Minibinder variants against a Gracilibacillus NrdH-redoxin

The surface that the binder covered on this NrdH-redoxin from Gracilibacillus was made mostly of loops, flanked by a helix and a strand. It offered a mix of hydrophobic side chains, polar groups and exposed backbone. All structures and binding outcomes here were computed, not measured.

Target sequence: MRKQHVIVYISDDCEACDHLVEFLRNHKVNFTLKNTSEDKVFLKELQQKNIYVTPAVLIGDSHKILGFDKEKLRRILGF

Starting design, 82 residues: GEEDLEAIFNQAGLNPDFATFFAKLVTRAQIDKDPESIRQLEKLLKILQKEAKQVSDEDSHQLKILKKAIKIITKILDKLQQ

Predicted complex (target, then binder):
């Protein structure tokens, strides 16, 4: 069974980012964390995707969640 | 200056990384009247407007950030047409 890849973009000094990461960890979600404040490549990745807010969650090839959206995360990830 | 613009975008709540990018683009459009920078600023405005429609109501803080950035960029583009 293939697992969906979860990628989370965050930045420093971002309360919503902290809450999102805590929420995903509490639900035992495996994800790749990309901090745009630590590496400008991640900023470029977001700009190429036309994303200008953090946090942003990409799930597989088909889901893009802007901001911290608990209900959408629950539906897509199955909790 | 560019530092003042960066502070304005940051005070609107924009991430520092994006605030720097927006400030540099606006500066080039305002000071140099660079046609490519003006076109990129217009494109950015359309992207932000589209993102604002897609942000969840549960993340109204992010929506407020986008609306403030849209307002700032709209005013700048209006002045460039004078």
């Amino acid at each position: 069974m293939r697992k969906q890849h979860v990628i989370v973009y965050i930045s420093d000094d971002c309360e919503a980012c902290d809450h999102l990461v805590e929420f995903l960890r509490n639900h035992k979600v495996n994800f790749t964390l990309k901090n745009t404040s630590e590496d400008k490549v991640f900023l470029k990745e977001l700009q190429q995707k036309n994303i200008y807010v953090t946090p942003a969650v990409l799930i597989g090839d088909s889901h893009k969640i802007l901001g911290f959206d608990k209900e959408k995360l629950r539906r897509i990830l199955g909790f | 200056g560019e530092e003042d613009l960066e502070a304005i975008f940051n005070q609107a709540g924009l991430n520092p990384d994006f605030a720097t990018f927006f400030a540099k683009l606006v500066t080039r459009a305002q000071i140099d009247k660079d046609p490519e920078s003006i076109r990129q600023l217009e494109k950015l405005l359309k992207i932000l407007q589209k993102e604002a429609k897609q942000v969840s109501d549960e993340d109204s803080h992010q929506l407020k950030i986008l609306k403030k950035a849209i307002k700032i960029i709209t005013k700048i583009l209006d002045k460039l047409q004078q």

The first variant was Asp17→Asn/Arg39→Lys/Gln40→Val. Asp17, in binder helix 2, lay against target Leu43, while the other two, in helix 3, had no steady target contact. Binding-wise, the variant was predicted to be impaired. It could not be placed reliably on the target, so no contacts explained the loss, and the starting design remained the working design.

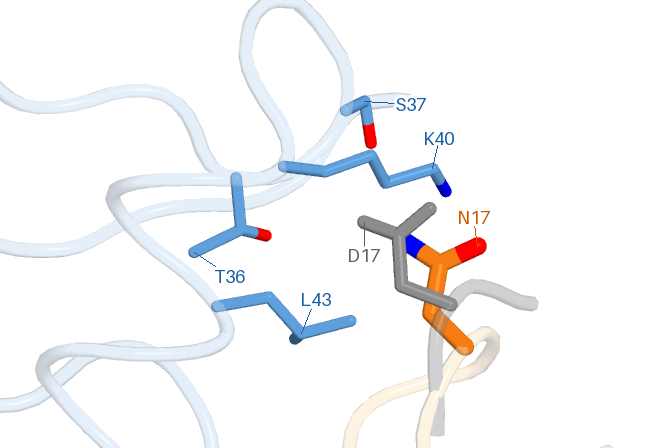
Asp17→Asn near target Thr36, Ser37, Lys40 and Leu43, with the old side chain gray, the new one orange and target residues blue. Each close-up shows one of several predicted models, with close polar atoms joined by dashes; the text counts only contacts that most of the models share.

Leu44→Ile/Ile47→Gln/Glu51→Leu changed one face of helix 3. Leu44 touched target Tyr52, Ile47 touched target Asn50 and Tyr52, and Glu51 met target Ile51 and Leu66 while hydrogen-bonding to the Tyr52 backbone. The modelled grip was far tighter than before, and this became the working design. In a shifted pose, Ile44 stayed on target Tyr52, Gln47 hydrogen-bonded to the backbone of target Asn50 and Tyr52, and Leu51 rested on target Val53. Binder Gln54 also gained bonds to the backbone of target Leu66 and Phe68. An amide facing backbone and a leucine facing valine plausibly matched the surface better, though no substitution was tested alone.

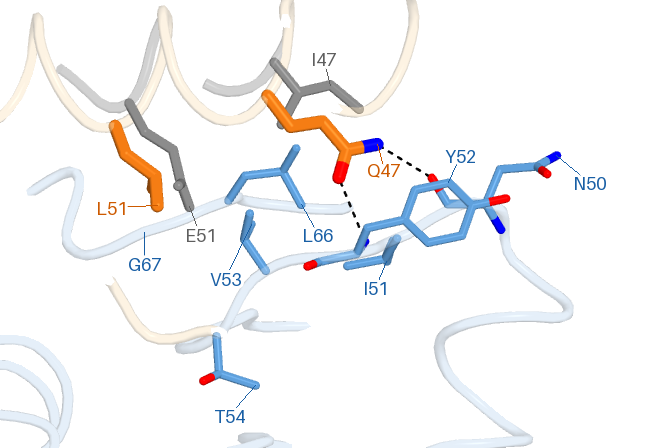
Ile47→Gln/Glu51→Leu beside target Asn50, Tyr52, Val53 and Leu66, with the old binder laid onto the new pose.

Asn15→Ser/Asp17→Thr/Gln47→Asn altered three polar contacts. Asn15, in the loop before helix 2, hydrogen-bonded to target Thr36 and Ser37, Asp17 formed a salt bridge with target Lys40, and Gln47 held the backbone bonds just described. The variant was predicted to be much the weaker binder and was dropped. No dependable pose emerged. Serine and asparagine may have been too short to reach the old partners, and threonine lacked the charge for a salt bridge.

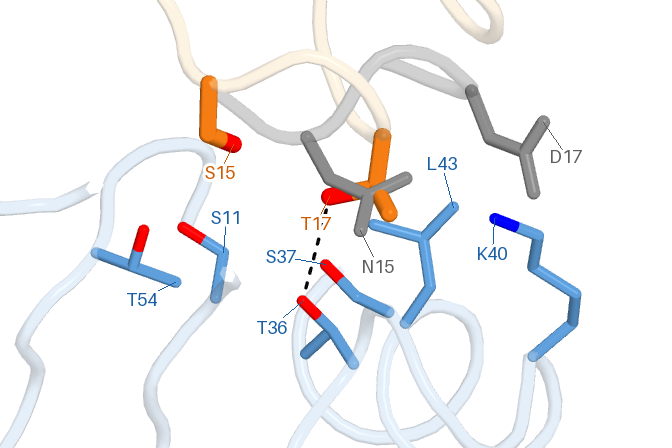
Asn15→Ser/Asp17→Thr near target Thr36, Ser37, Lys40 and Leu43.

In Asp17→Asn/Phe18→Ile, the aspartate had paired with target Lys40 and the phenylalanine had lain against target Leu43, Gln47 and Tyr52. Computed binding appeared enhanced, and both substitutions were carried forward. Asn17 traded the salt bridge for a hydrogen bond to the backbone of target Thr36, Ile18 kept to target Leu43, and binder Lys43 reached target Tyr52. The smaller side chain at 18 may have let helix 2 settle more comfortably.

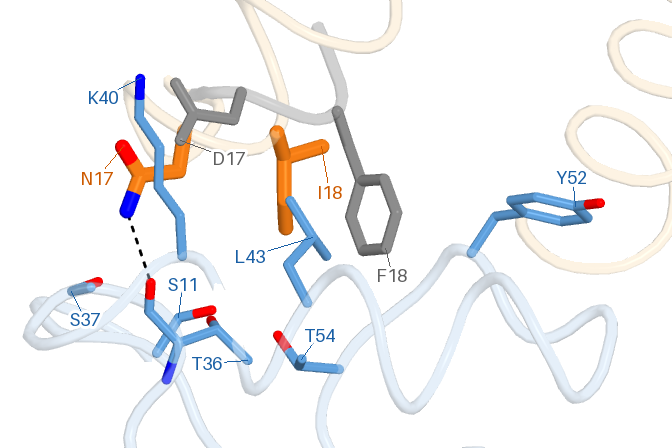
Asp17→Asn/Phe18→Ile beside target Thr36, Lys40, Leu43 and Tyr52.

Gln54→Ile/Ala69→Leu replaced the glutamine bonded to the backbone of target Leu66 and Phe68, along with a helix 4 alanine that had no steady contact. Predicted binding was impaired, and the variant was set aside. Ile54 touched target Asp69, Leu69 found no partner, and binder Leu51 left target Gly67. Isoleucine cannot make side-chain hydrogen bonds, and in this pose little seemed to replace them.

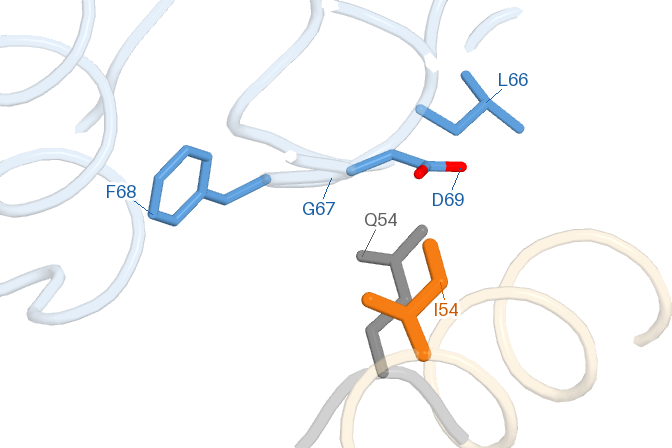
Gln54→Ile beside target Leu66, Gly67, Phe68 and Asp69.

Asn17→Asp/Phe21→Glu/Gln54→Ile removed the same backbone bonds, as well as the bond from Asn17 to target Thr36 and the contact of Phe21, in helix 2, with target Gln47 and Tyr52. The predicted grip was tighter than before, making this the working design. The pose shifted again, with Asp17 on target Leu43, Glu21 off the interface and Ile54 against target Gly67 and Asp69. In the binder's loop, Gly13 and Asn15 formed backbone-to-backbone hydrogen bonds with target Thr54 and Tyr52, respectively, and Leu14 met Tyr52. Losing the bulky Phe21 may have let the loop close in, and the worth of Ile54 apparently depended on its context.

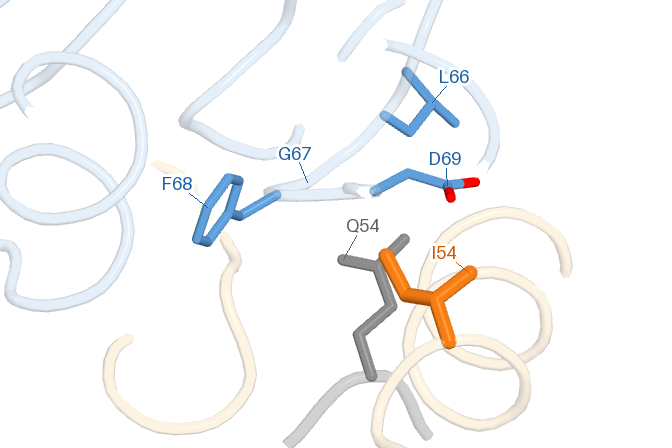
Gln54→Ile next to target Leu66, Gly67, Phe68 and Asp69.

Glu6→Val/Asp17→Asn/Phe22→Asn followed. Asp17 touched target Leu43, whereas Glu6 in helix 1 and Phe22 in helix 2 had no steady target contact. The variant was modelled as by far the weaker binder and was not kept. Asn22 hydrogen-bonded to the backbone of target Tyr52, but the loop lost its bonds from Gly13 to target Thr54 and from Asn15 to target Thr36. A new hydrogen bond seemed poor compensation for a disturbed loop.

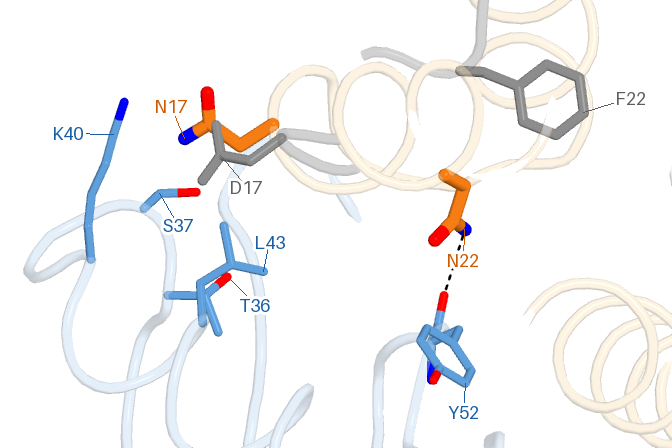
Asp17→Asn/Phe22→Asn near target Thr36, Leu43 and Tyr52.

Phe22→Asn/Leu25→Ala/Gln30→Met changed three helix 2 residues, none in steady contact with the target. With these substitutions, predicted binding appeared greatly diminished, and the working design stood. Asn22 again bonded to the backbone of target Tyr52, and both backbone pairings of the loop disappeared. Phe22→Asn was the common factor in two large losses, suggesting that the phenylalanine supported the loop from within the binder.

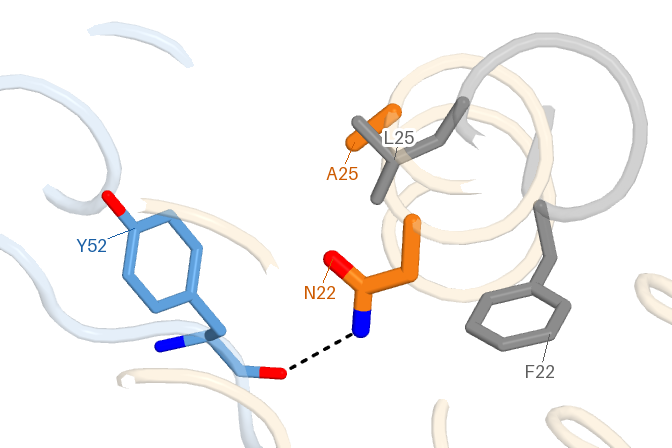
Phe22→Asn/Leu25→Ala near target Tyr52.

In Asp17→Asn/Gln40→Val, the old residues lay against target Leu43 and Tyr52, respectively. Binding-wise, the variant was predicted to be essentially unchanged, and it was not adopted. Each new side chain kept the same partner, so in this pose neither the charge at 17 nor the amide at 40 seemed necessary.

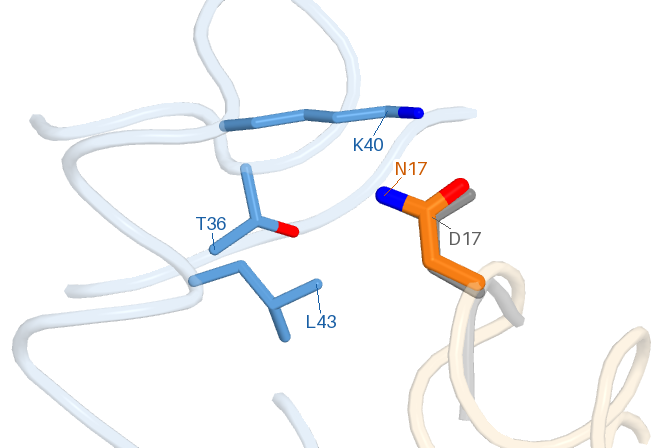
Asp17→Asn near target Thr36, Lys40 and Leu43.

Asp17→Asn/Lys43→Asp paired that change at 17 with replacement of a helix 3 lysine, which hydrogen-bonded to target Asn50 and lay along target Tyr52. The computed grip was looser than before, and the variant was dropped. Asp43 still touched target Tyr52 but no longer reached Asn50, while binder Asn15 lost target Thr36 and binder Ile18 left target Leu43. Since Asn17 had just been tolerated, the short, acidic side chain at 43 was the likelier cause.

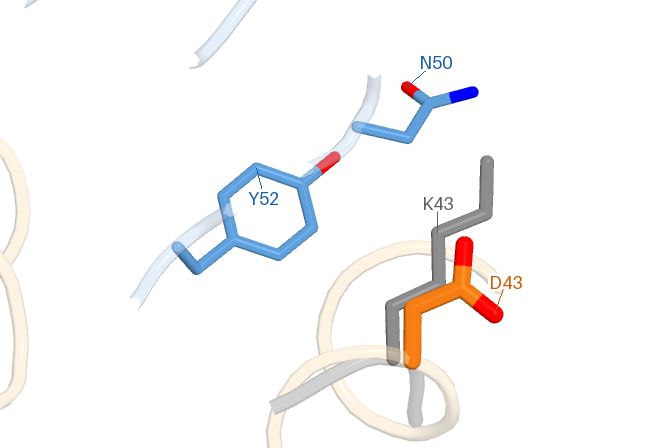
Lys43→Asp beside target Asn50 and Tyr52.

Asp17→Asn/Glu58→Lys/Ile65→Ala involved one residue on target Leu43 and two without steady contacts, in the loop after helix 3 and in helix 4. It was predicted to be the weaker binder and was not retained. Lys58 and Ala65 stayed off the interface, yet binder Asn15 and Ile18 lost the same contacts as in the preceding variant. The contacts did not reveal why, although trimming Ile65 might have loosened the binder's core.

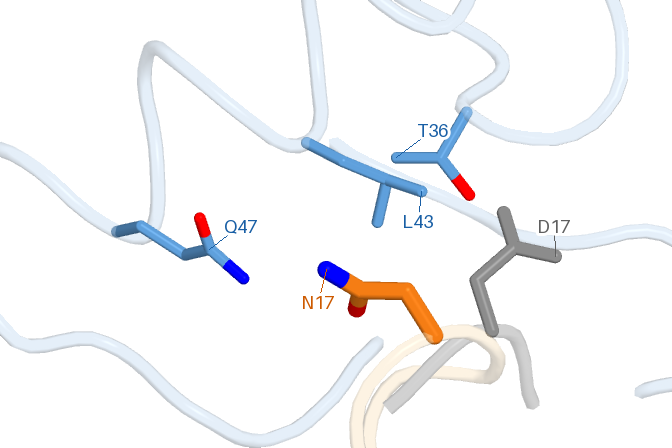
Asp17→Asn near target Thr36, Leu43 and Gln47.

In Asp17→Asn/Lys50→Glu/Ser56→Pro, Asp17 had rested on target Leu43, Lys50 in helix 3 had only grazed target Leu66, and Ser56 in the following loop had no steady partner. Modelled binding appeared unaffected, leaving the working design in place. Asn17 kept its contact while Glu50 and Pro56 made no lasting ones, consistent with tolerant positions at the rim.

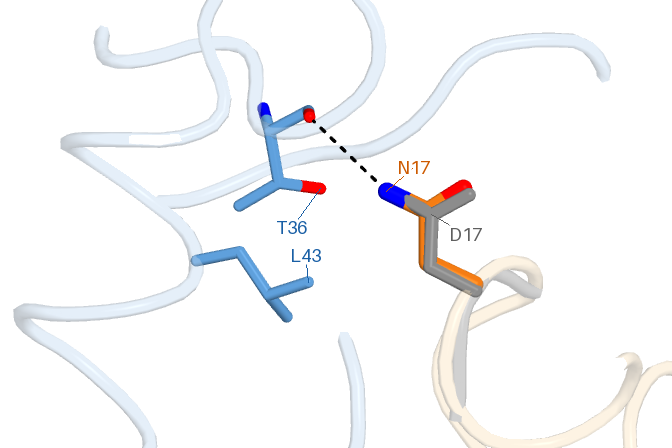
Asp17→Asn near target Thr36 and Leu43.

Leu14→Val/Gln40→Arg/Lys43→Ile changed three residues around target Tyr52, with Lys43 also bonded to target Asn50. Binding was predicted to be impaired, and the variant was set aside. Arg40 gained a hydrogen bond to target Tyr52, but Val14 only brushed that residue, and Ile43 touched target Asn50 without bonding to it. The shorter reach at 14 and the missing donor at 43 could each have contributed.

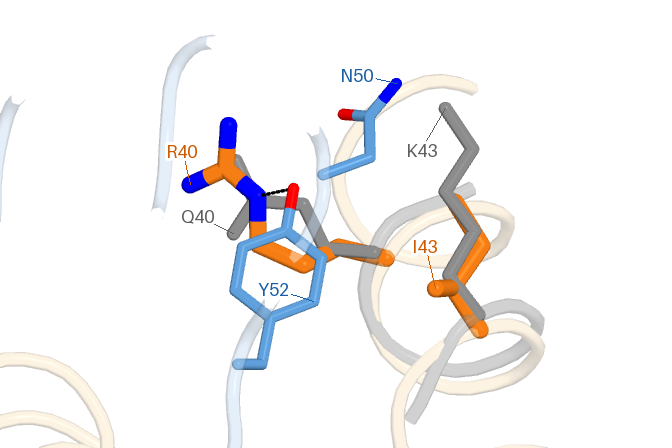
Gln40→Arg/Lys43→Ile beside target Asn50 and Tyr52.

Ile18→Leu/Leu48→Ala/Ile54→Leu altered three aliphatic residues. Ile18 touched target Leu43 and Tyr52, Leu48 in helix 3 skimmed target Val53, and Ile54 met target Gly67 and Asp69. The predicted grip was far looser than before, so none was kept. Leu54 retained its partners, but Leu18 lost target Leu43, Ala48 had no steady contact, and binder Leu14, Asn15 and Gln40 lost contacts with target Tyr52. Different branching at 18 or a cavity at 48 may have unsettled the loop.

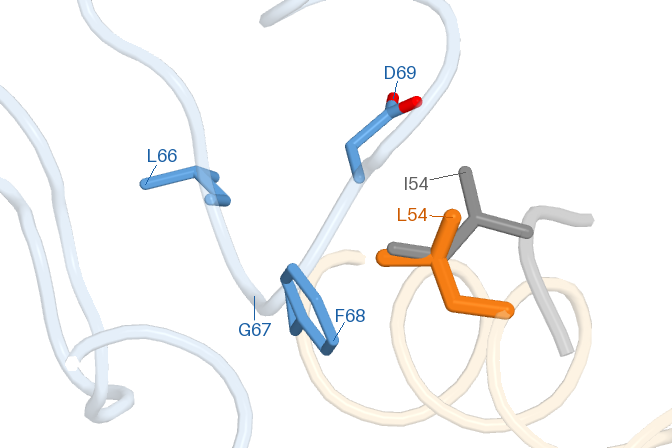
Ile54→Leu beside target Leu66, Gly67, Phe68 and Asp69.

In Arg39→Thr/Gln40→Met/Lys43→Trp, Arg39 had no steady partner, Gln40 and Lys43 flanked target Tyr52, and Lys43 bonded to target Asn50. The variant was computed to be a much weaker binder and was dropped. Its placement on the target was uncertain, so crowding by the large tryptophan remained only a possible explanation.

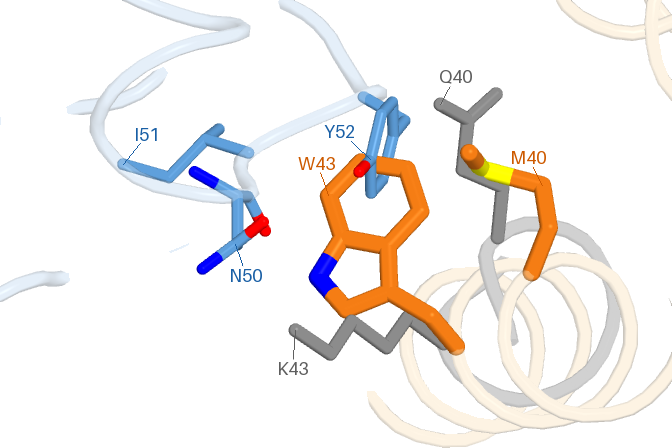
Gln40→Met/Lys43→Trp near target Asn50, Ile51 and Tyr52, with the variant laid onto the earlier design's pose.

Lys50→Glu/Lys75→Arg replaced a lysine at the edge of target Leu66 and another, in helix 4, with no steady contact. Predicted binding appeared unaffected, and the working design stayed. Glu50 likewise only grazed target Leu66 and Arg75 stayed clear, again suggesting that charge mattered little at 50.

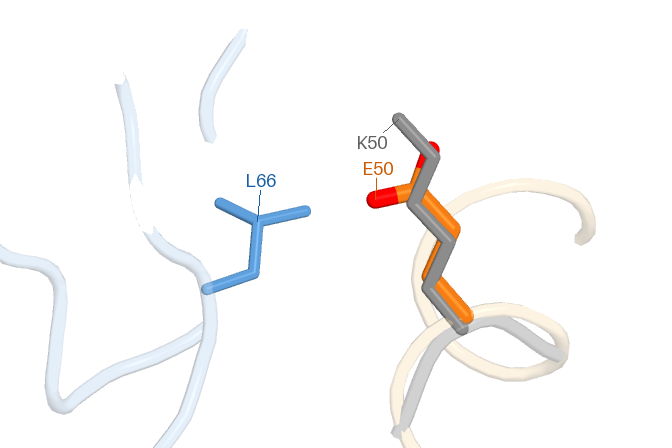
Lys50→Glu near target Leu66.

In Asn15→His/Arg39→Ala/Ile44→Val, Asn15 had hydrogen-bonded to target Thr36 and paired backbones with target Tyr52, Ile44 had touched Tyr52, and Arg39 had no steady partner. Binding-wise, the variant was predicted to be severely impaired and was not kept. No trustworthy pose was obtained. Histidine may have fitted the asparagine's site poorly, but every variant changing Arg39 also lacked a reliable pose, so the cause stayed open.

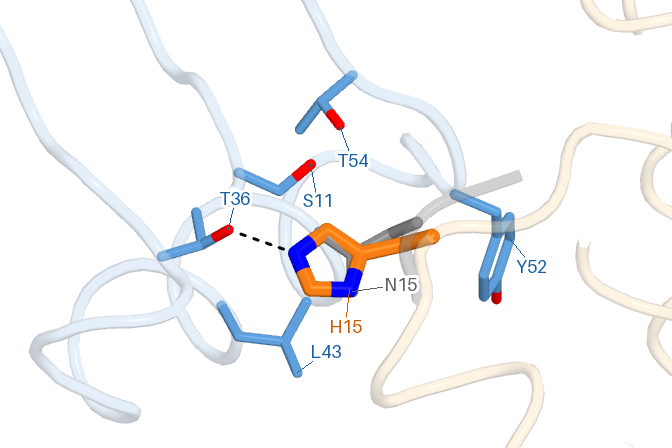
Asn15→His near target Ser11, Thr36, Leu43, Tyr52 and Thr54.

The best design overall came from Asn17→Asp/Phe21→Glu/Gln54→Ile and differed from the start by Phe18→Ile/Phe21→Glu/Leu44→Ile/Ile47→Gln/Glu51→Leu/Gln54→Ile. It was predicted to bind far better than the start, with a confidently modelled interface.

Final design: GEEDLEAIFNQAGLNPDIATEFAKLVTRAQIDKDPESIRQLEKILKQLQKLAKIVSDEDSHQLKILKKAIKIITKILDKLQQ

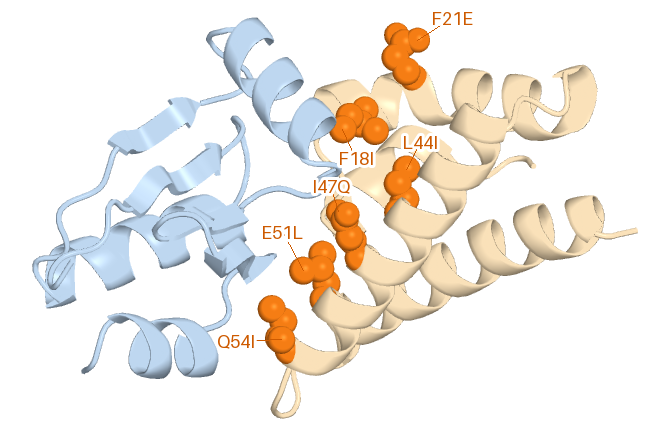
The final complex, with the target pale blue, the binder pale orange and side chains that differ from the start as orange spheres.

The predictions favored a binder that surrounded target Tyr52 with aliphatic side chains, namely Leu14, Ile18 and Ile44, while satisfying the exposed backbone nearby. Binder Gly13 and Asn15 paired backbones with target Thr54 and Tyr52, and the Gln47 amide reached the backbone of target Asn50 and Tyr52. Hydrogen bonds from a compact amide at binder 15 to target Thr36, and from a long donor at binder 43 to target Asn50, also appeared useful. Hydrophobic residues suited binder 51, over target Val53 and Leu66, and, in the final pose, binder 54, beside target Gly67.

Binder 17, 40 and 50 tolerated the changes tried in the variants that matched the working design. The predictions argued against replacing Asn15 or Lys43, shortening Gln47, making Phe22 polar or trimming hydrophobic residues behind the interface, with the caution that each of these changes came alongside others.